Engineer: The target is YozC, an uncharacterized Bacillus subtilis protein: MIHKNWLEKETIKKVKCVQTNAKKYIVNRVLTPGKEYEVKNETEEFLFVVDNTNKVGGYYKEYFEEM

The starting nanobody is: EVQLVESGGGLVQPGGSLTLSCAASGSTSDILIMAWYRQAPGKKRELVAGIVRDGLKEYADSVKGRFTISRDNAKNSVYLQMNSLRAEDTAVYYCAVDLIGGADNEHWGQGTLVTVSS

A model of the two together, with the target as the first chain:
């Protein structure tokens, strides 16, 4: 499971969810606007955060802002 | 829904090479990460290698320098080049994918057996 390997990684930074409806993907079941999330990995287009399920999920960066 | 089919497993001598392939079909536009896991008898399933759509790769320490993961986004396929094979690489190898938008969107193949034996 990808999320198990990255869940144990050192947190790179924290980000705040600012929206849940971007890039045609609605993620309001796993992210909450206003909530902070720990980033475990990052690529050019994606952040990998510990989401509301307490597992690592991959999301477009537009859902978040830097803190 | 996503379906995954692995191929390329078999019997190989120590020091030999194999290439595993996995083709994804169905709702493939949401595939973010493609990965290879393996499970040897009596052991827990472990990550071997993973690759993100935009090219980031990750390897287990035990296979670094010997295995190379790659993907063909146009074919929705992931490959594992396994070189310098050892007896401890013997396992069922599973293709897995993670989808955009959450950790609960994982899908698994049926597995392909790799046996490394003299």
């Amino acid at each position: 499971m990808i999320h198990k390997n990255w869940l144990e990684k050192e947190t790179i930074k924290k980000v705040k969810c600012v929206q849940t409806n971007a890039k045609k993907y609605i993620v309001n079941r796993v992210l909450t606007p206003g909530k902070e999330y720990e980033v475990k990995n990052e690529t050019e287009e994606f952040l990998f955060v510990v989401d509301n399920t307490n597992k690592v999920g991959g999301y477009y960066k537009e859902y978040f802002e830097e803190m | 829904e996503v379906q995954l089919v692995e191929s390329g497993g078999g019997l190989v001598q120590p020091g030999g090479s194999l290439t595993l392939s996995c083709a994804a079909s169905g709702s493939t536009s949401d595939i973010l990460i493609m990965a290879w896991y393996r499970q040897a008898p009596g052991k827990k399933r472990e990550l071997v290698a993973g690759i993100v759509r935009d090219g980031l790769k990750e390897y287990a320490d035990s296979v670094k320098g010997r295995f190379t993961i790659s993907r063909d986004n146009a074919k929705n396929s992931v490959y594992l080049q396994m070189n310098s094979l050892r007896a401890e690489d013997t396992a069922v190898y599973y293709c897995a994918v993670d989808l955009i938008g959450g950790a609960d969107n994982e899908h698994w193949g049926q597995g392909t057996l790799v046996t490394v034996s003299s």

How does it sit?

Analyst: Every structure and outcome here is computed, and none comes from an assay. Numbering is sequential along each chain, without an antibody scheme, and residues are the binder's unless marked as the target's.

In CDR1, Asp30 hydrogen-bonds to target Tyr25, while Leu32 and Ile33 cover hydrophobic residues including target Phe48. In CDR2, Asp54 meets the target's Thr43 to Glu45 loop. In CDR3, Ile100 lies against target Tyr25, Phe46 and Tyr60, Gly101 pairs backbones with target Gly58, and Asp104 forms a salt bridge with target Lys55. Framework Tyr37 holds the target's N-terminus.

Engineer: Would ordering aspartate 98 to serine give me a better binder than I have now?

Analyst: Yes, a slightly better one is predicted, and the change is kept. In CDR3, Asp98 only grazes target Ile2, whereas serine rests against target Met1 and hydrogen-bonds to target His3. Glu106 also gains a salt bridge to target Lys4. A small, neutral side chain may fit more easily here.

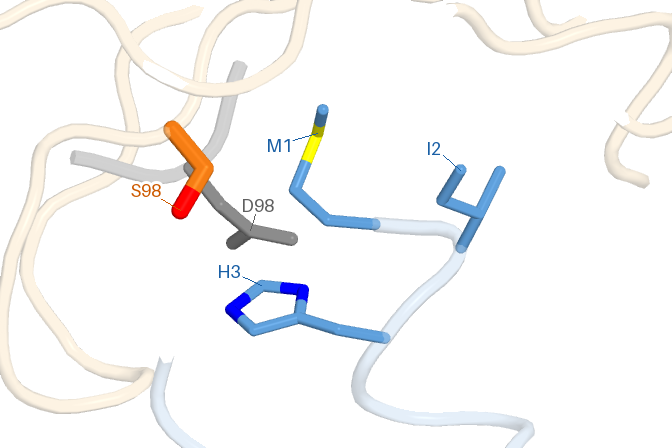
Aspartate 98 to serine beside target Met1, Ile2 and His3, with the old side chain gray, the new orange and target residues blue. Here and below, any dashes link polar atoms that lie close in one sampled model; the text counts only contacts that most of the models share.

Engineer: Is it true that leucine 99 to arginine with isoleucine 100 to leucine would leave binding unaffected?

Analyst: No, predicted binding rises, and both carry forward. Neither residue at 99 has a steady target contact, Leu100 touches the same three aromatic rings as isoleucine, and Asp30 loses its bond to target Tyr25. The contacts don't explain the gain, and neither change can take the credit alone.

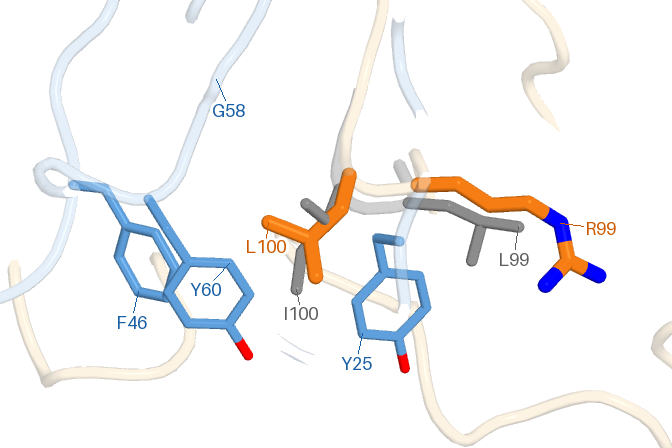
Leucine 99 to arginine and isoleucine 100 to leucine, with target Tyr25, Phe46 and Tyr60.

Engineer: Would the alanine 103 to serine variant bind less well than the best design so far?

Analyst: No, it is expected to bind about as well, and alanine stays. Either side chain at this CDR3 position leans on target Lys55, and the added hydroxyl finds no hydrogen bond to the target.

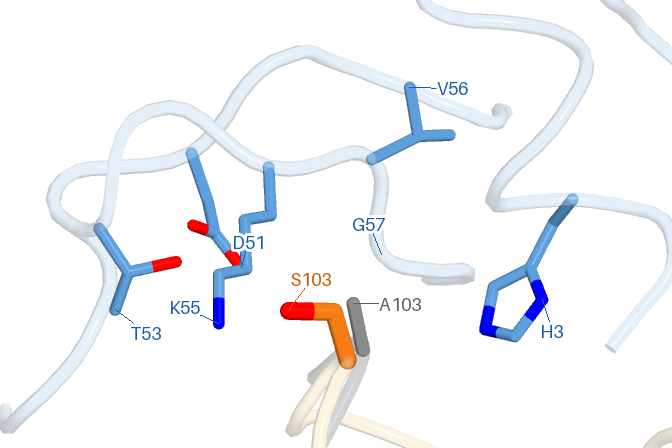
Alanine 103 to serine, with target His3, Asp51 and Lys55.

Engineer: Is the aspartate 54 to glutamate variant a poorer binder?

Analyst: Yes, poorer in the prediction, so aspartate stays. Asp54 hydrogen-bonds to target Thr43 and the backbone of target Glu44 and Glu45. Glutamate keeps the charge but loses the bond to target Glu44, and Arg53 loses one to target Tyr60. The extra carbon probably spoils a close fit to the loop.

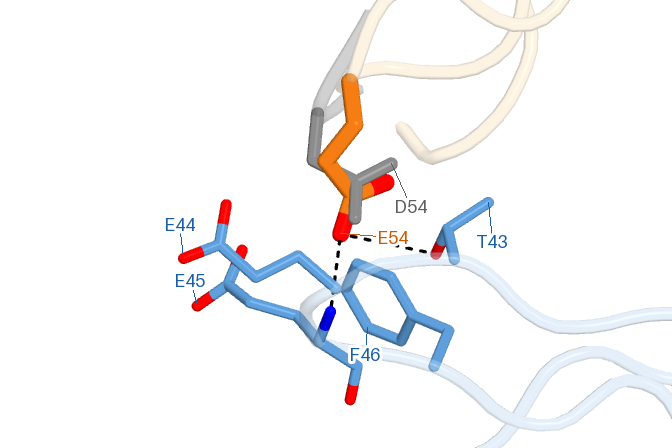
Aspartate 54 to glutamate, with target Thr43, Glu44, Glu45 and Phe46.

Engineer: What's glycine 101 to threonine likely to do to binding?

Analyst: Likely diminish it slightly, by the prediction, so glycine remains. Threonine gains contact with target Tyr25 but gives up the backbone hydrogen bond to target Gly58. Having no side chain may help the loop settle against that strand.

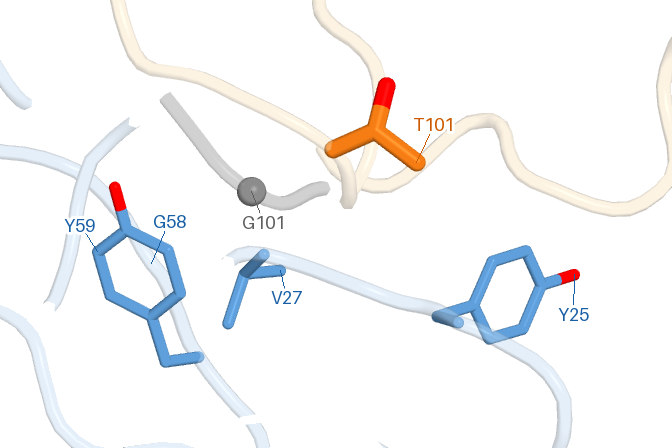
Glycine 101 to threonine, with target Tyr25, Val27 and Gly58.

Engineer: Would ordering aspartate 54 to histidine give me a better binder?

Analyst: No, a far worse one is predicted, and it is dropped. Histidine touches and hydrogen-bonds to target Glu45, but loses the bonds to target Thr43 and the loop backbone. That network seems to matter more than relieving the like-charge pairing of Asp54 with target Glu45.

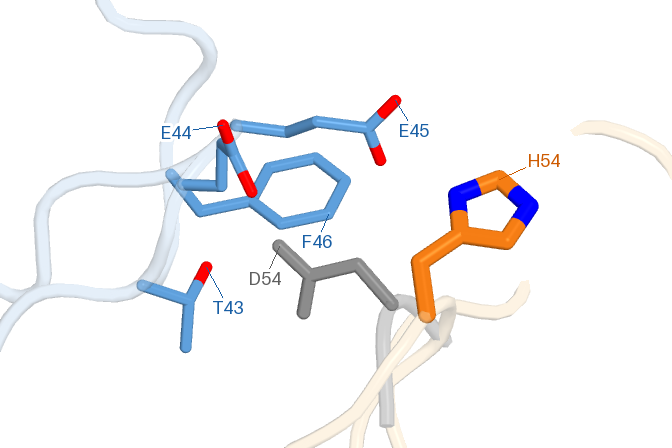
Aspartate 54 to histidine, with target Thr43, Glu44, Glu45 and Phe46.

Engineer: Would valine 52 to tyrosine with arginine 53 to leucine leave binding unaffected?

Analyst: No, computed binding drops sharply, and neither is kept. In CDR2, Val52 touches target Phe48, while Arg53 lies on target Phe46 and bonds to target Tyr60. The variant can't be placed reliably, so its contacts are unknown. Crowding by tyrosine and loss of arginine's bond are both plausible.

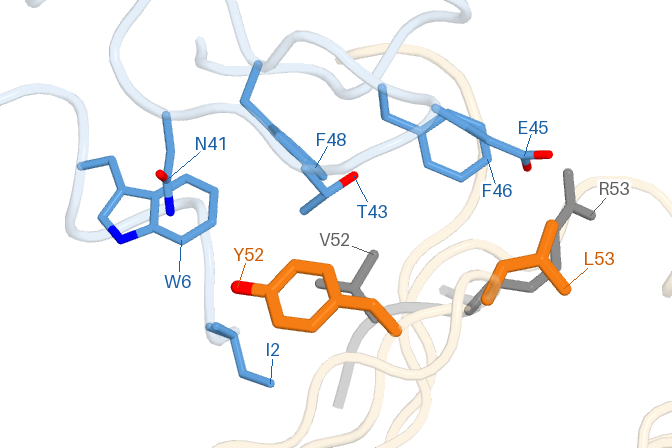
Valine 52 to tyrosine and arginine 53 to leucine, with target Thr43, Phe46 and Phe48.

Engineer: Would a variant with isoleucine 33 to histidine and alanine 96 to valine bind less well?

Analyst: Yes, less well as modelled, so both are set aside. His33 bonds to target His3 and reaches target Trp6, but both positions lose contact with target Met1, and the Glu106 salt bridge goes. A looser hold on the target's N-terminus may be responsible, through either change.

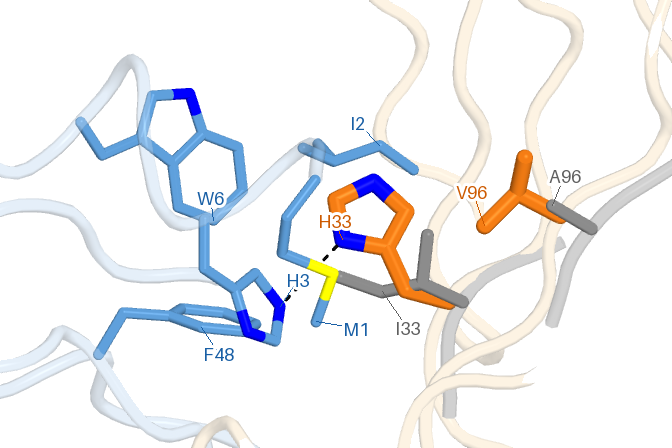
Isoleucine 33 to histidine and alanine 96 to valine, with target Met1, Ile2, His3 and Trp6.

Engineer: Is the glutamate 106 to tryptophan variant a poorer binder than the best design so far?

Analyst: Yes, it is predicted to be poorer, and glutamate stays. This CDR3 residue bonds to the backbone of target Met1 and pairs with target Lys4. Tryptophan touches target Met1 and Ile2 but makes neither polar link, and its hydrophobic contact apparently doesn't compensate.

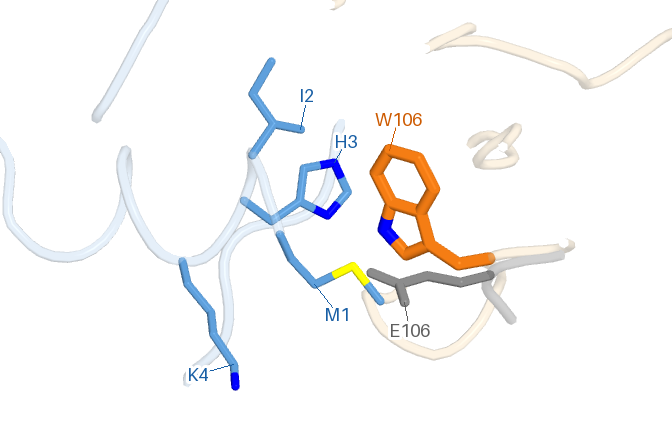
Glutamate 106 to tryptophan, with target Met1, Ile2 and Lys4.

Engineer: What's serine 29 to lysine likely to do?

Analyst: Likely enhance binding, the prediction says, and this becomes the best design so far. Ser29, in CDR1, hydrogen-bonds to target Tyr25, whereas lysine makes no lasting target contact. Asp30 and the Leu100 backbone now bond to that tyrosine instead, so the benefit may be indirect, through a change of partners.

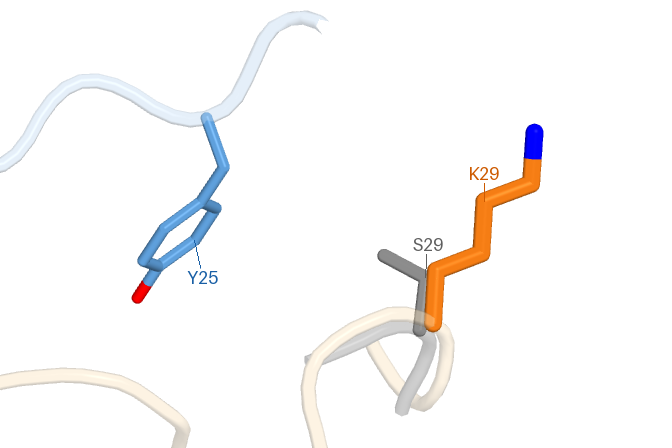
Serine 29 to lysine, with target Tyr25.

Engineer: Would ordering leucine 100 to proline give me a better binder?

Analyst: No, the predicted binder is far worse, so leucine stays. Proline still touches target Tyr25 and Tyr60, but loses target Phe46 and the backbone bond to target Tyr25. The Asp104 salt bridge also goes. Proline lacks an amide hydrogen and restricts the backbone, which may distort CDR3.

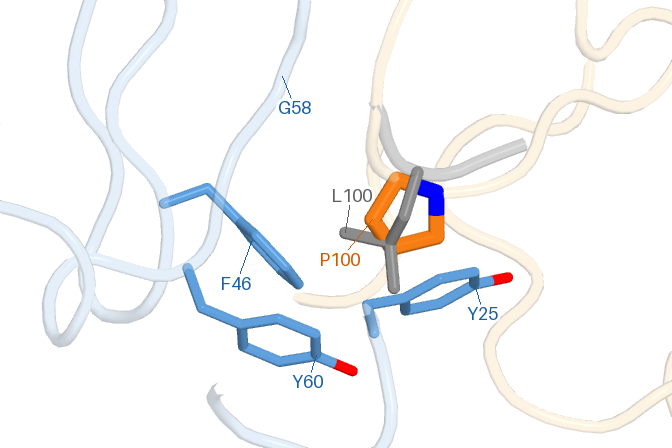
Leucine 100 to proline, with target Tyr25, Phe46 and Tyr60.

Engineer: Is it true that aspartate 54 to asparagine would leave binding unaffected?

Analyst: No, predicted binding falls steeply, and the change is discarded. No dependable pose emerges to show new contacts. Asparagine is about the same size, but replaces a charged oxygen with a hydrogen-bond donor. Together with glutamate and histidine, this suggests the target loop needs both aspartate's carboxylate and its short reach.

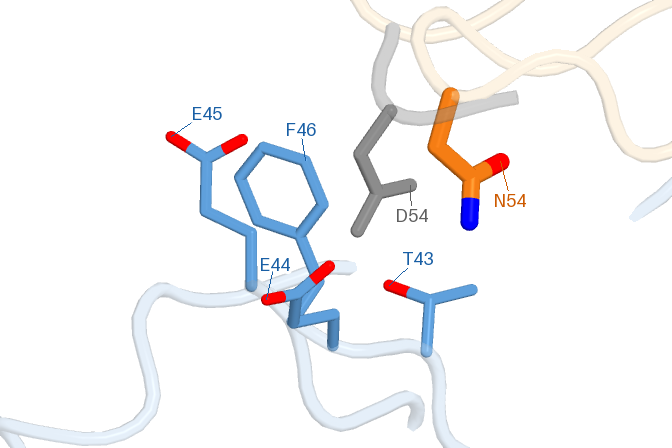
Aspartate 54 to asparagine, with target Thr43, Glu44, Glu45 and Phe46.

Engineer: Would the serine 98 to glutamine variant bind less well?

Analyst: Yes, less well as computed, so serine remains. At this stage serine touches only target Met1, and glutamine adds bonds to target His3 and the backbone of target Val56. However, Asp30 loses its bond to target Tyr25, and Arg53 leaves target Phe46 and Tyr60. The longer side chain may gain locally while shifting the rest of the interface.

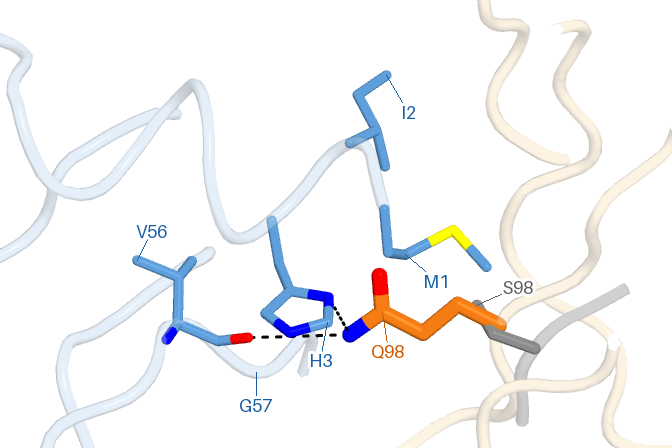
Serine 98 to glutamine, with target Met1, His3 and Val56.

Engineer: Is the glutamate 58 to aspartate variant a poorer binder?

Analyst: No, it is predicted to be equivalent, and glutamate stays. Both acids at this CDR2 position touch target Ile2 and hydrogen-bond to target Trp6, so length seems less critical than at 54.

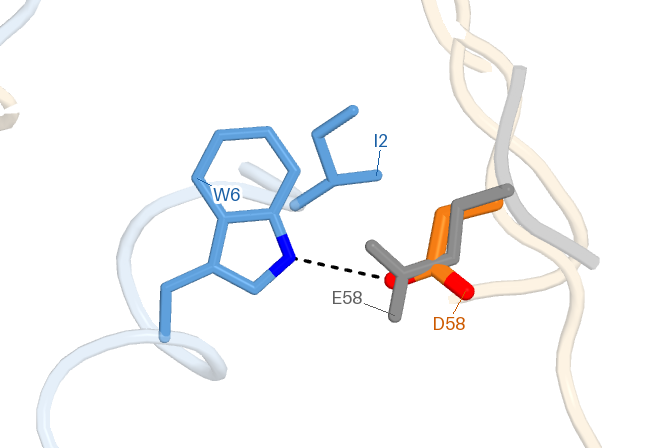
Glutamate 58 to aspartate, with target Ile2 and Trp6.

Engineer: What are serine 98 to aspartate and glycine 101 to valine likely to do together?

Analyst: They are expected to diminish binding greatly, and neither carries forward. Asp98 adds a bond to target His3. Val101 keeps the backbone bond to target Gly58 and gains target Tyr25 and Val27, but Leu100 loses its bond to target Tyr25. Reversing the first round may cost something, as may valine's bulk, but their shares are unclear.

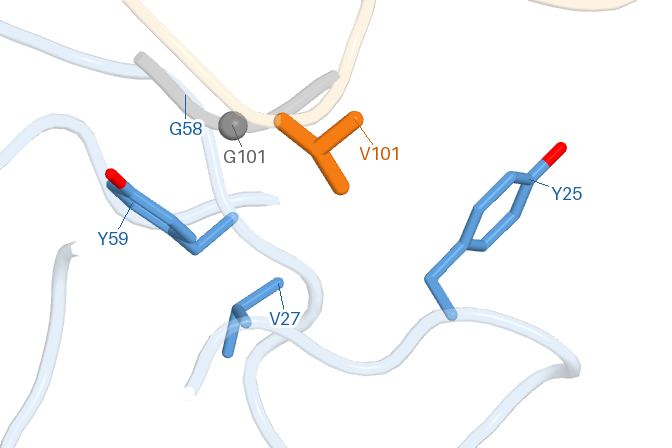
Glycine 101 to valine, with target Tyr25, Val27 and Gly58.

Engineer: Would ordering leucine 100 to isoleucine with glycine 101 to methionine give me a better binder?

Analyst: No, a far worse one as modelled, so both are dropped. Methionine retains the backbone bond and spreads over target Tyr25, Val27, Tyr59, Tyr60 and Tyr63, while Ile100 loses target Tyr25 entirely. Methionine may displace its neighbor, though this round isolates neither change.

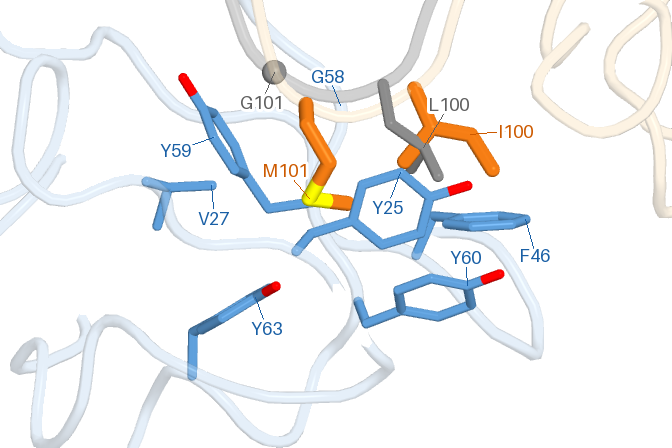
Leucine 100 to isoleucine and glycine 101 to methionine, with target Tyr25, Phe46, Tyr60 and Tyr63.

Engineer: Is it true that arginine 53 to asparagine would leave binding unaffected?

Analyst: No, a large drop is predicted, and arginine stays. Asparagine still touches target Phe46 but loses the bond to target Tyr60, probably because it is too short. The bonds from Asp30 and Leu100 to target Tyr25 disappear too.

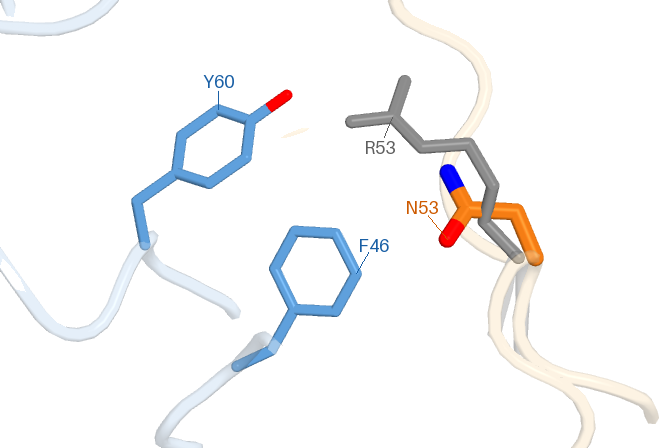
Arginine 53 to asparagine, with target Phe46 and Tyr60.

Engineer: Would the glutamate 58 to tyrosine variant bind less well?

Analyst: Yes, less well by the prediction, so it isn't adopted. Tyrosine keeps contact with target Ile2 but loses the bond to target Trp6, and Leu56 leaves that ring too. Since either acid serves, a carboxylate accepting the indole's hydrogen bond seems to be the useful feature.

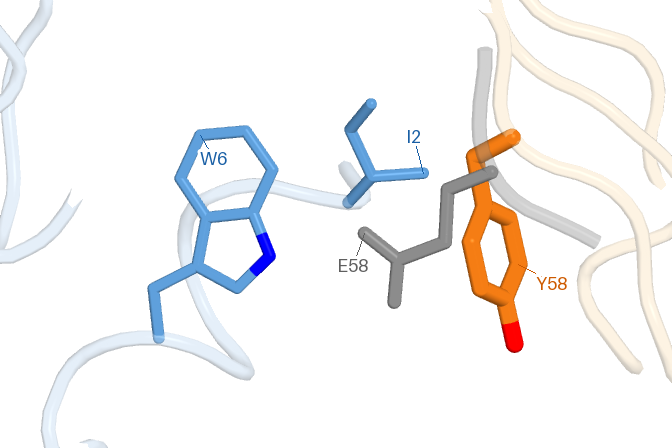
Glutamate 58 to tyrosine, with target Ile2 and Trp6.

Engineer: Is a variant with leucine 56 to valine and aspartate 104 to glutamine a poorer binder?

Analyst: Yes, far poorer as computed, and neither is kept. In CDR2, the shorter valine retains target Thr43 but loses target Trp6. Neutral Gln104 gives up the salt bridge with target Lys55 and touches target Met1 instead. Either loss could matter.

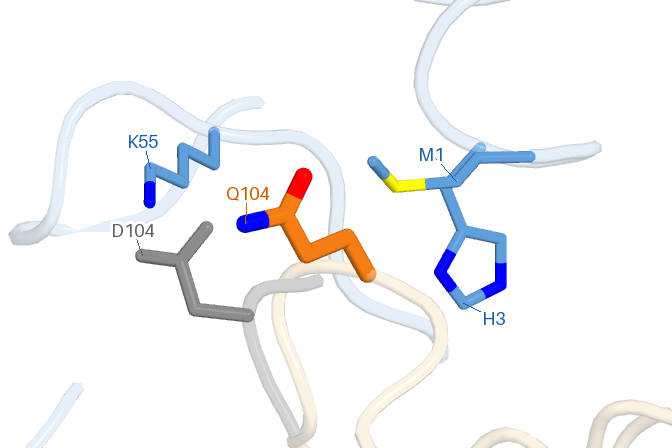
Aspartate 104 to glutamine, with the old binder laid onto the new pose, beside target Met1, His3 and Lys55.

Engineer: Which design is best overall?

Analyst: The one combining serine 29 to lysine, aspartate 98 to serine, leucine 99 to arginine and isoleucine 100 to leucine. It is predicted to bind far better than the start, with moderate confidence in the modelled interface.

Its sequence is: EVQLVESGGGLVQPGGSLTLSCAASGSTKDILIMAWYRQAPGKKRELVAGIVRDGLKEYADSVKGRFTISRDNAKNSVYLQMNSLRAEDTAVYYCAVSRLGGADNEHWGQGTLVTVSS

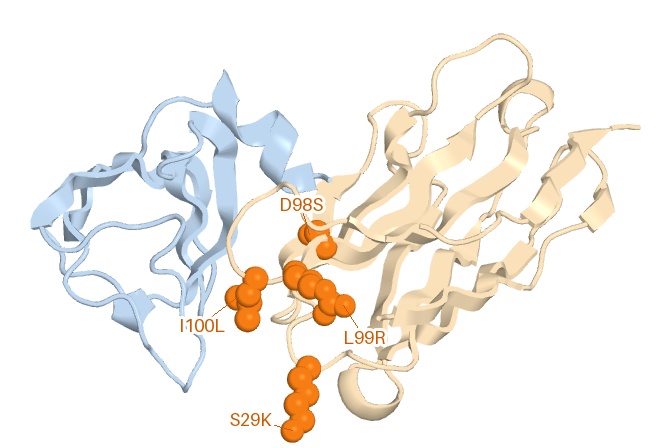
The whole final complex, with the target pale blue, the binder pale orange and side chains that differ from the start as orange spheres.

Engineer: So what does this target want from a binder?

Analyst: The predictions favor aspartate at 54 for the target's Thr43 to Glu45 loop, and arginine's reach at 53 for target Phe46 and Tyr60. They favor an aliphatic residue such as leucine at 100 against the target's aromatic patch, with glycine beside it at 101. Lysine suits 29, perhaps by freeing target Tyr25 for other partners.

Along the target's N-terminal stretch, they favor a small serine at 98, glutamate at 106 for target Lys4, and either acid at 58 for target Trp6. Ile33, Val52, Leu56 and Asp104 look worth keeping, though that evidence comes only from paired changes.

They disfavor even close substitutes at 54, a short side chain at 53, proline at 100, bulk at 98 or 101, and aromatics replacing the acids at 58 and 106. Added local contacts repeatedly fail to improve predicted binding when existing hydrogen bonds are lost.